# Designing a nanobody against a bacterial stress-response A/B barrel protein

The target is a bacterial stress-response A/B barrel domain-containing protein.

Target sequence: MMSAQSKDWILHSVIFSLKHERGSEAERQFLADGKRILTSIPTVTNFQVYKQVSAKNEFHHGFSMEFANQADYDVYNEHPLHVQFVNERWVMEVENFLEIDYAKQNND

Starting nanobody, numbered sequentially along its chain: QLQLVESGGGLVQAGGSMRLSCAASGSIDGYAMGWHRQAPGKQRELVAAISNGRTRYDDSVKGRFTISRDNTKNTVYLQMNSLKVEDTAVYYCARYYSLYEDYNYWGQGTQVTVSS

Backbone model:
Amino acid sequence: MMSAQSKDWILHSVIFSLKHERGSEAERQFLADGKRILTSIPTVTNFQVYKQVSAKNEFHHGFSMEFANQADYDVYNEHPLHVQFVNERWVMEVENFLEIDYAKQNND
Amino acid sequence: QLQLVESGGGLVQAGGSMRLSCAASGSIDGYAMGWHRQAPGKQRELVAAISNGRTRYDDSVKGRFTISRDNTKNTVYLQMNSLKVEDTAVYYCARYYSLYEDYNYWGQGTQVTVSS
């Protein structure tokens, strides 16, 4: 399936490691809960859960998602479910993370 | 706009104790709160966080520092015991809203200096 991406499109990505033991049920549950909760937010599209596989950093996991524009990203960021996930899960369970957001390079 | 004001920092000898306070201008009930620190030339790092009776600590402070909160006073505390020179930093209080630092509420910081 092909999708047209606007020039205002944003890819939000984060790589992270959890305080949970590698391979544990708690690790699996965090990843599943993150997907379930964050994909319930209406402006989120193309949500992905990744295993981080580069040997050049210490992170283990990734989330990515897409927004049509900054307004849609702001709706996500301010959404009560996102705020709740941050306060109840992210702050307690994530050891380290690095956010990398992309917008398309302007090639006029 | 929620404001956070840290207090209680200062100069202390290694092995000593200090208690930091963070007063919020509004309710902190239902929000995760935390303390971060930034040493000269380093990135700001999480020290301790508290949410709904759960706490977490950076490994470097575990067993020495205790985070607590008083929701009736909208205040968060950091009790720091057995202080080391390496604990020297500006300490910032946070109320978490987003995983993006720019969207969280931050205080202006209080300096802690641990002398040998």

All structures and binding outcomes here are computed by a model that assesses the interface; none is measured.

## CDR3 and CDR2 along the target's helices

What happens when the nanobody's Tyr97 goes to Val?

Prediction: The calculation favors it, and Val97 enters the parent sequence. Tyr97 rests against target Glu78 and Val83, whereas valine only grazes this helical surface. Nearby, binder Tyr103 gains a hydrogen bond to target Asp74, and binder Leu99 reaches target Phe97. Removing the bulky ring may let the rest of CDR3 settle closer.

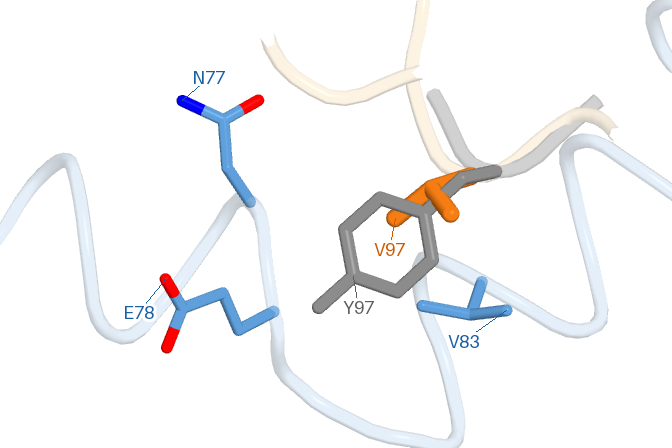
Tyr97 to Val, with the old side chain gray, the new one orange, and target Asn77, Glu78 and Val83 blue. Dashes in these pictures mark polar contacts in a single prediction; the description keeps to bonds found in a majority of the models.

How does Arg54 to Trp fare in CDR2?

Prediction: It is strongly disfavored. Arg54 hydrogen-bonds to the backbone of target Glu88 and lies against Met92. With tryptophan, the model cannot place the nanobody reliably. A rigid ring probably cannot reproduce arginine's flexible reach.

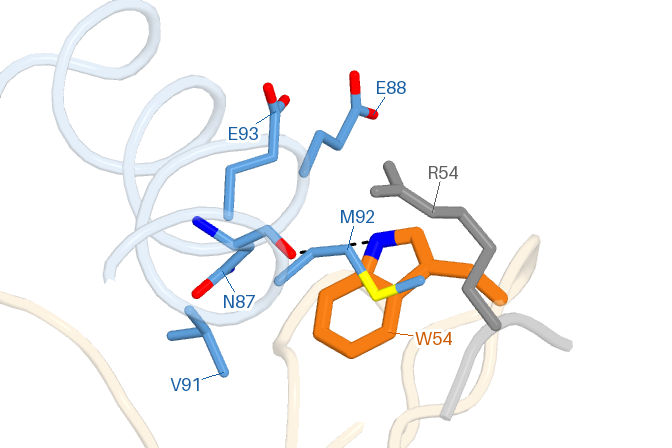
Arg54 to Trp, beside target Glu88 and Met92.

What about Ser98 to Asp in CDR3?

Prediction: The calculation strongly disfavors this replacement. Serine hydrogen-bonds to target Asn77, while the aspartate variant has no dependable binding geometry. Extra bulk, or the cost of burying a charge, could be responsible.

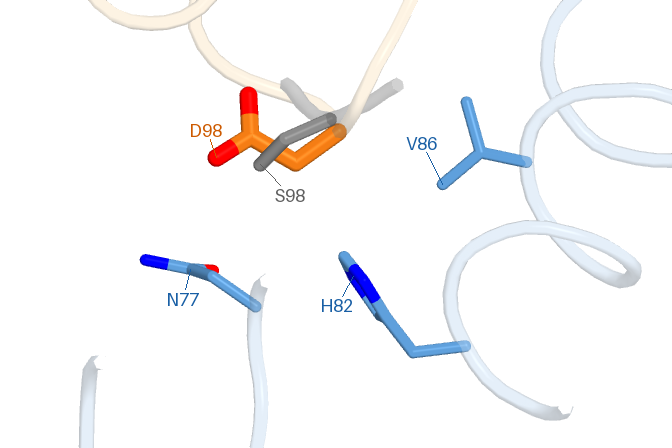
Ser98 to Asp, with target Asn77, His82 and Val86.

## CDR2 around the target's Glu88 and Met92

Does Ile50 to Leu make a difference?

Prediction: It is disfavored. Ile50 only brushes target Met92, and the modelled complex becomes uncertain with leucine. So faint a contact does not explain the result.

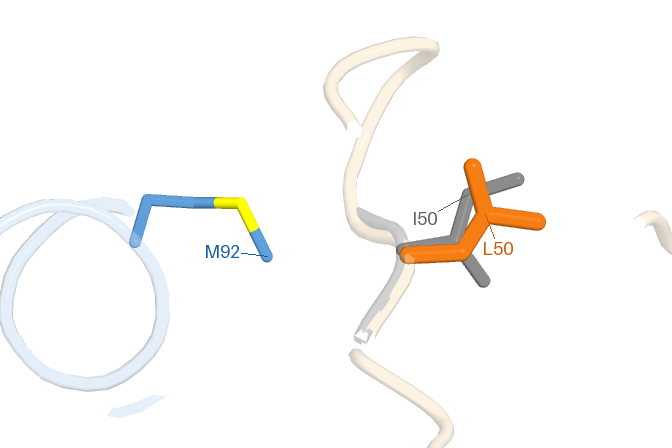
Ile50 to Leu, near target Met92.

What does Asn52 to Tyr do?

Prediction: The parent sequence is favored over this variant. Asn52 makes only marginal contact with target Glu88, and tyrosine leaves the nanobody's placement in doubt. There may be too little room for a ring.

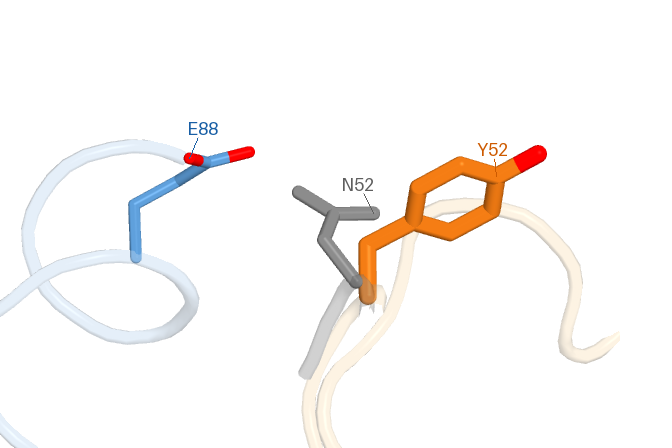
Asn52 to Tyr, near target Glu88.

How does the model respond to Arg56 to His?

Prediction: Histidine is strongly disfavored. Although close to the target's positively charged Lys19, Arg56 hydrogen-bonds to the backbone of target Val91 and Val94 and leans on Met92. No reliable complex emerges with histidine, which is probably too short to bridge those backbone groups.

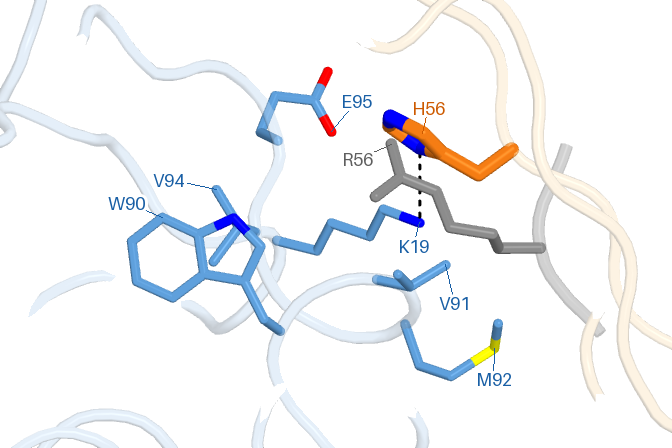
Arg56 to His, with target Lys19, Val91, Met92 and Val94.

## The polar patches at the target's Asn77 and Asn87

What follows from Tyr103 to Ser in CDR3?

Prediction: The calculation disfavors it, so tyrosine stays. Tyr103 hydrogen-bonds to target Asp74 and covers Asn77 and Glu78. Serine barely reaches Asn77, and binder Ser51 and Leu99 lose their respective contacts with target Met92 and Phe97. A hydroxyl on so short a side chain apparently cannot span the gap.

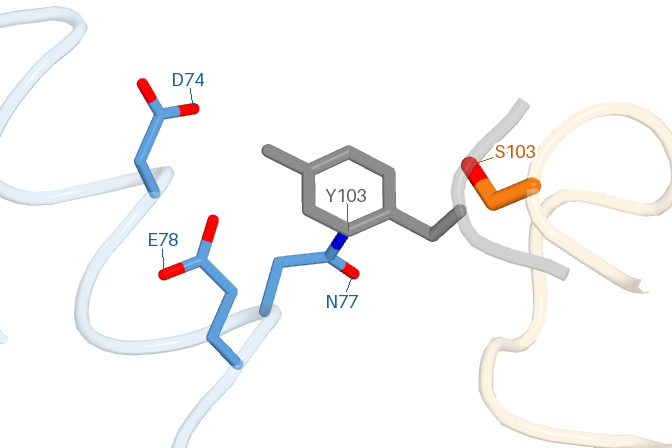
Tyr103 to Ser, facing target Asp74, Asn77 and Glu78.

What if one trial combines Ser51 to Asn in CDR2 with Tyr100 to Ser in CDR3?

Prediction: The pair is strongly favored, and both join the parent sequence. Asn51 keeps serine's hydrogen bond to the backbone of target Asn87, though contact with Met92 lapses. Where Tyr100 lay against target Glu99, Ser100 hydrogen-bonds to both Glu99 and Tyr73. Binder Tyr103 also gains hydrogen bonds to target Gln70 and Asn77 while leaving Glu78. This richer polar network may explain the gain, but neither replacement can be credited alone.

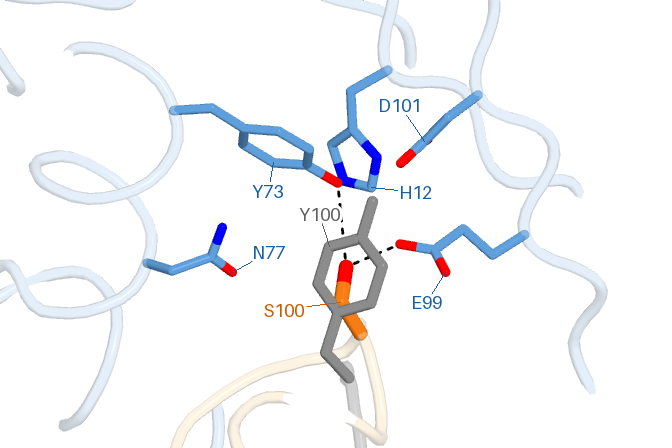
Tyr100 to Ser, with target His12, Tyr73 and Glu99.

How does Ser98 to Thr compare with this parent sequence?

Prediction: Threonine is strongly disfavored. Like serine, it touches and hydrogen-bonds to target Asn77. However, binder Ser100 loses its hydrogen bond to target Tyr73, and binder Tyr103 loses its bond to Asn77. The added methyl group may nudge the loop out of position.

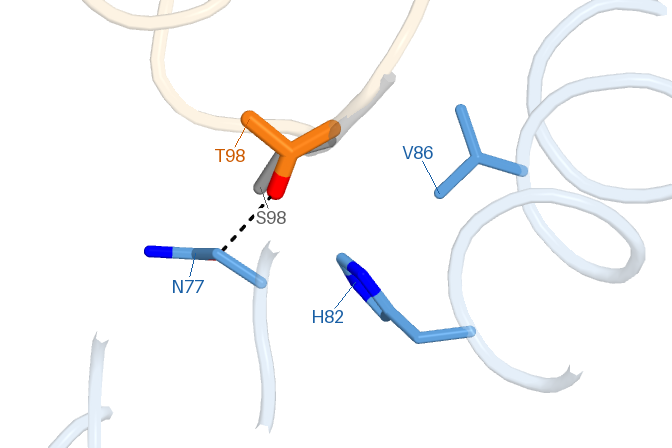
Ser98 to Thr, beside target Asn77, His82 and Val86.

What is the effect of Tyr103 to Arg?

Prediction: The calculation is essentially indifferent, and the parent sequence keeps tyrosine. Arginine still lies against target Asn77, but trades hydrogen bonds to Gln70, Asp74 and Asn77 for a salt bridge with Asp74. Binder Ser100 also loses its bond to target Tyr73. The charge pairing plausibly offsets these losses.

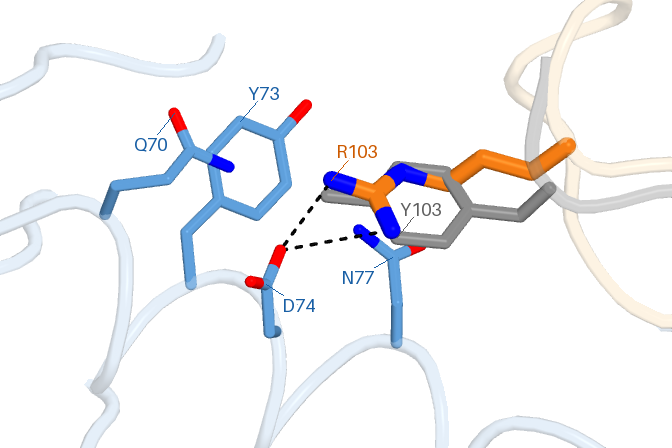
Tyr103 to Arg, facing target Gln70, Tyr73, Asp74 and Asn77.

## The rim and the CDR3 contact with Asn77

What comes of Tyr31 to Thr in CDR1 together with Tyr57 to Glu in CDR2?

Prediction: The pair is neither favored nor disfavored, and is not carried forward. Tyr31 skims target Val83 and Asn87, while threonine skims only Asn87. Binder position 57 hardly meets target Lys19 in either form, so the new negative charge finds no salt bridge. Both positions appear peripheral.

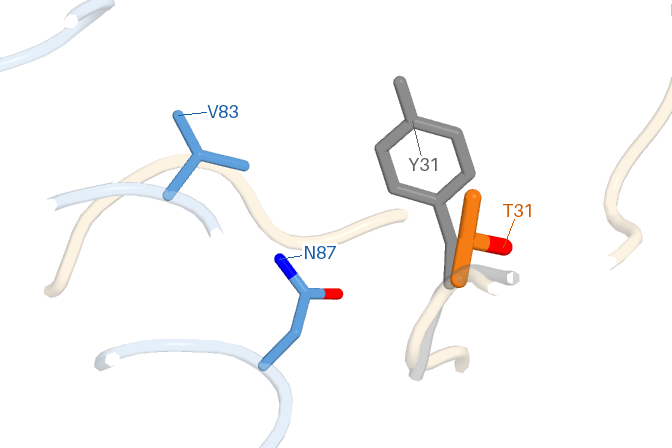
Tyr31 to Thr, near target Val83 and Asn87.

Where does Ser98 to Arg lead?

Prediction: It is heavily disfavored. Arginine touches target Asn77 but lacks serine's hydrogen bond, and the bonds from binder Ser100 to target Tyr73 and binder Tyr103 to target Gln70 disappear. A salt bridge forms between binder Arg56 and target Glu95, but seemingly cannot compensate for a disturbed CDR3.

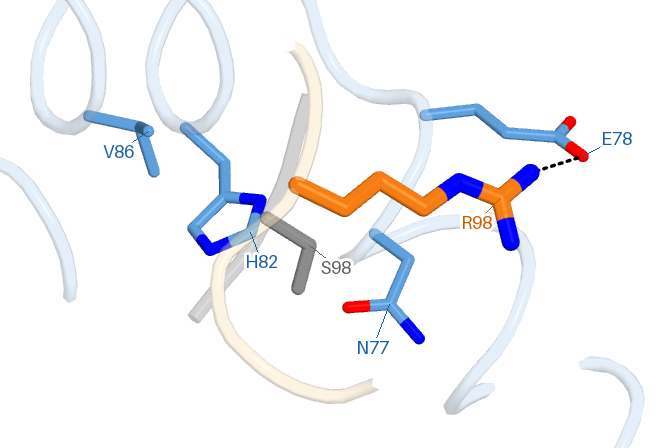
Ser98 to Arg, with target Asn77, Glu78, His82 and Val86.

And Ser98 to Ile?

Prediction: This too is strongly disfavored. Isoleucine has no hydroxyl to offer target Asn77, and the model finds no convincing arrangement. Aspartate, threonine, arginine and isoleucine differ chemically but are all larger than serine, suggesting that space is the shared problem.

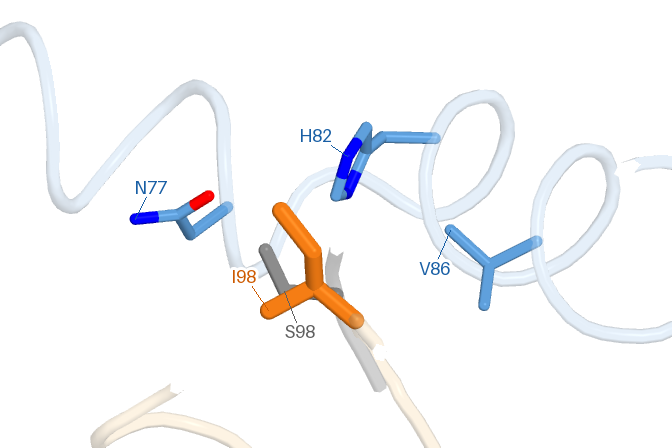
Ser98 to Ile, near target Asn77, His82 and Val86.

## The target's Trp90 to Met92 and neighboring strands

How do Ala32 to Pro in CDR1 and Arg54 to Pro in CDR2 fare together?

Prediction: The calculation strongly disfavors them. Ala32 sits against target Asn87 and Val91 and bonds to Asn87 through its own backbone, while binder Arg54 engages target Glu88 and Met92. The variant cannot be positioned with confidence. Proline lacks a backbone NH and restricts loop shape, so either replacement could be responsible.

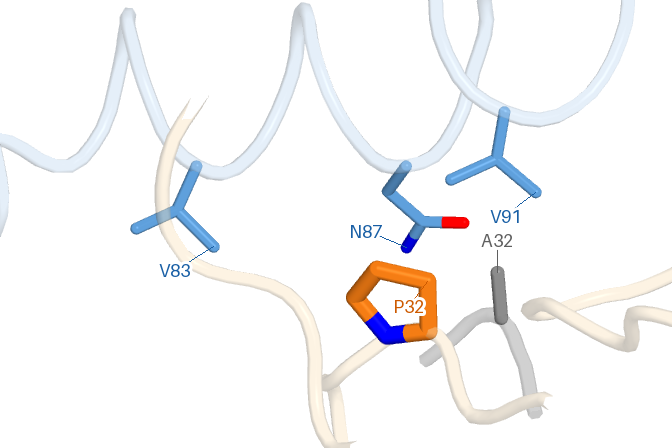
Ala32 to Pro, with target Val83, Asn87 and Val91.

What does Leu99 to Ile change in CDR3?

Prediction: Isoleucine is favored and becomes part of the parent sequence. Leucine contacts target Trp90; isoleucine keeps that contact and adds His12, Val14 and Phe97 on the target's strands. The side chains are isomers, so the gain likely comes from shape, with branching nearer the backbone suiting this largely nonpolar surface.

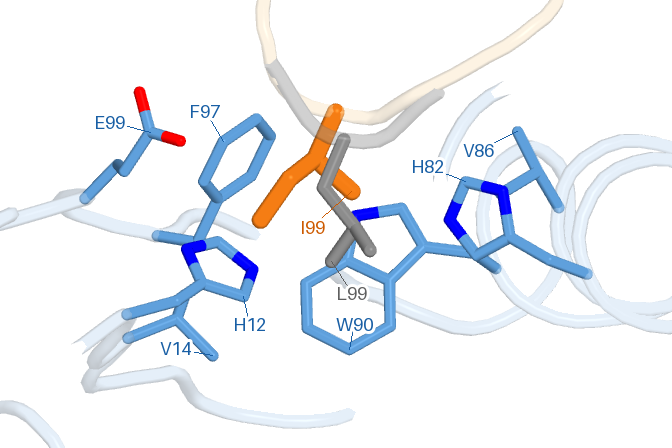
Leu99 to Ile, among target His12, Val14, Trp90 and Phe97.

What happens with Ala49 to Met and Arg56 to Leu, both in CDR2?

Prediction: The combination is strongly disfavored. Ala49 only grazes target Val91 and Met92, whereas binder Arg56 makes hydrogen bonds to the target backbone that leucine's side chain cannot. The variant's placement is unreliable. Losing those bonds would fit the histidine trial, although crowding by methionine could also contribute.

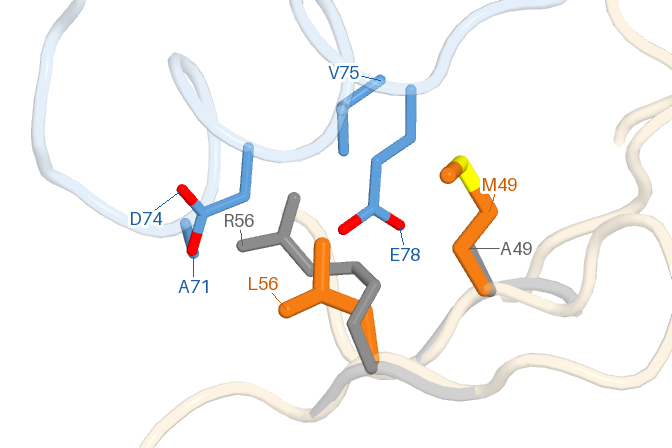
Arg56 to Leu and Ala49 to Met, with the old binder laid onto the new pose beside target Ala71, Asp74, Val75 and Glu78.

## The whole interface

The best design carries Ser51 to Asn, Tyr97 to Val, Leu99 to Ile and Tyr100 to Ser. The calculation strongly favors it over the starting nanobody and models its interface with confidence.

Final sequence: QLQLVESGGGLVQAGGSMRLSCAASGSIDGYAMGWHRQAPGKQRELVAAINNGRTRYDDSVKGRFTISRDNTKNTVYLQMNSLKVEDTAVYYCARYVSISEDYNYWGQGTQVTVSS

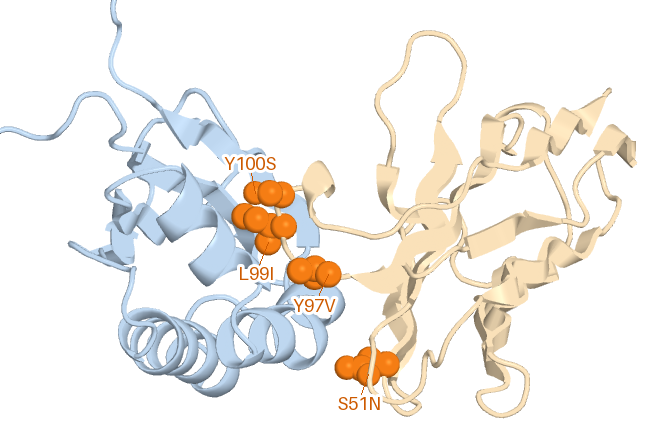
The final complex, with the target pale blue, the binder pale orange, and side chains that differ from the start as orange spheres.

In CDR3, the predictions favor compact, closely fitting side chains: valine over tyrosine at 97, serine at 98 against target Asn77, and isoleucine at 99 against the patch around target Trp90. Binder Ser100, favored together with Asn51, supplies a hydroxyl to target Tyr73 and Glu99. Position 103 appears to need a long side chain with a polar tip that reaches target Asp74, and tyrosine and arginine serve about equally.

In the other loops, the predictions favor keeping the small Ala32 against target Asn87 and Val91, and hydrogen-bonding side chains at 51, 54 and 56 to engage the target's backbone, with arginine at the latter two. They argue against enlarging binder Ser98, shortening Tyr103, replacing either arginine, or introducing Leu50, Tyr52 or the paired prolines at 32 and 54.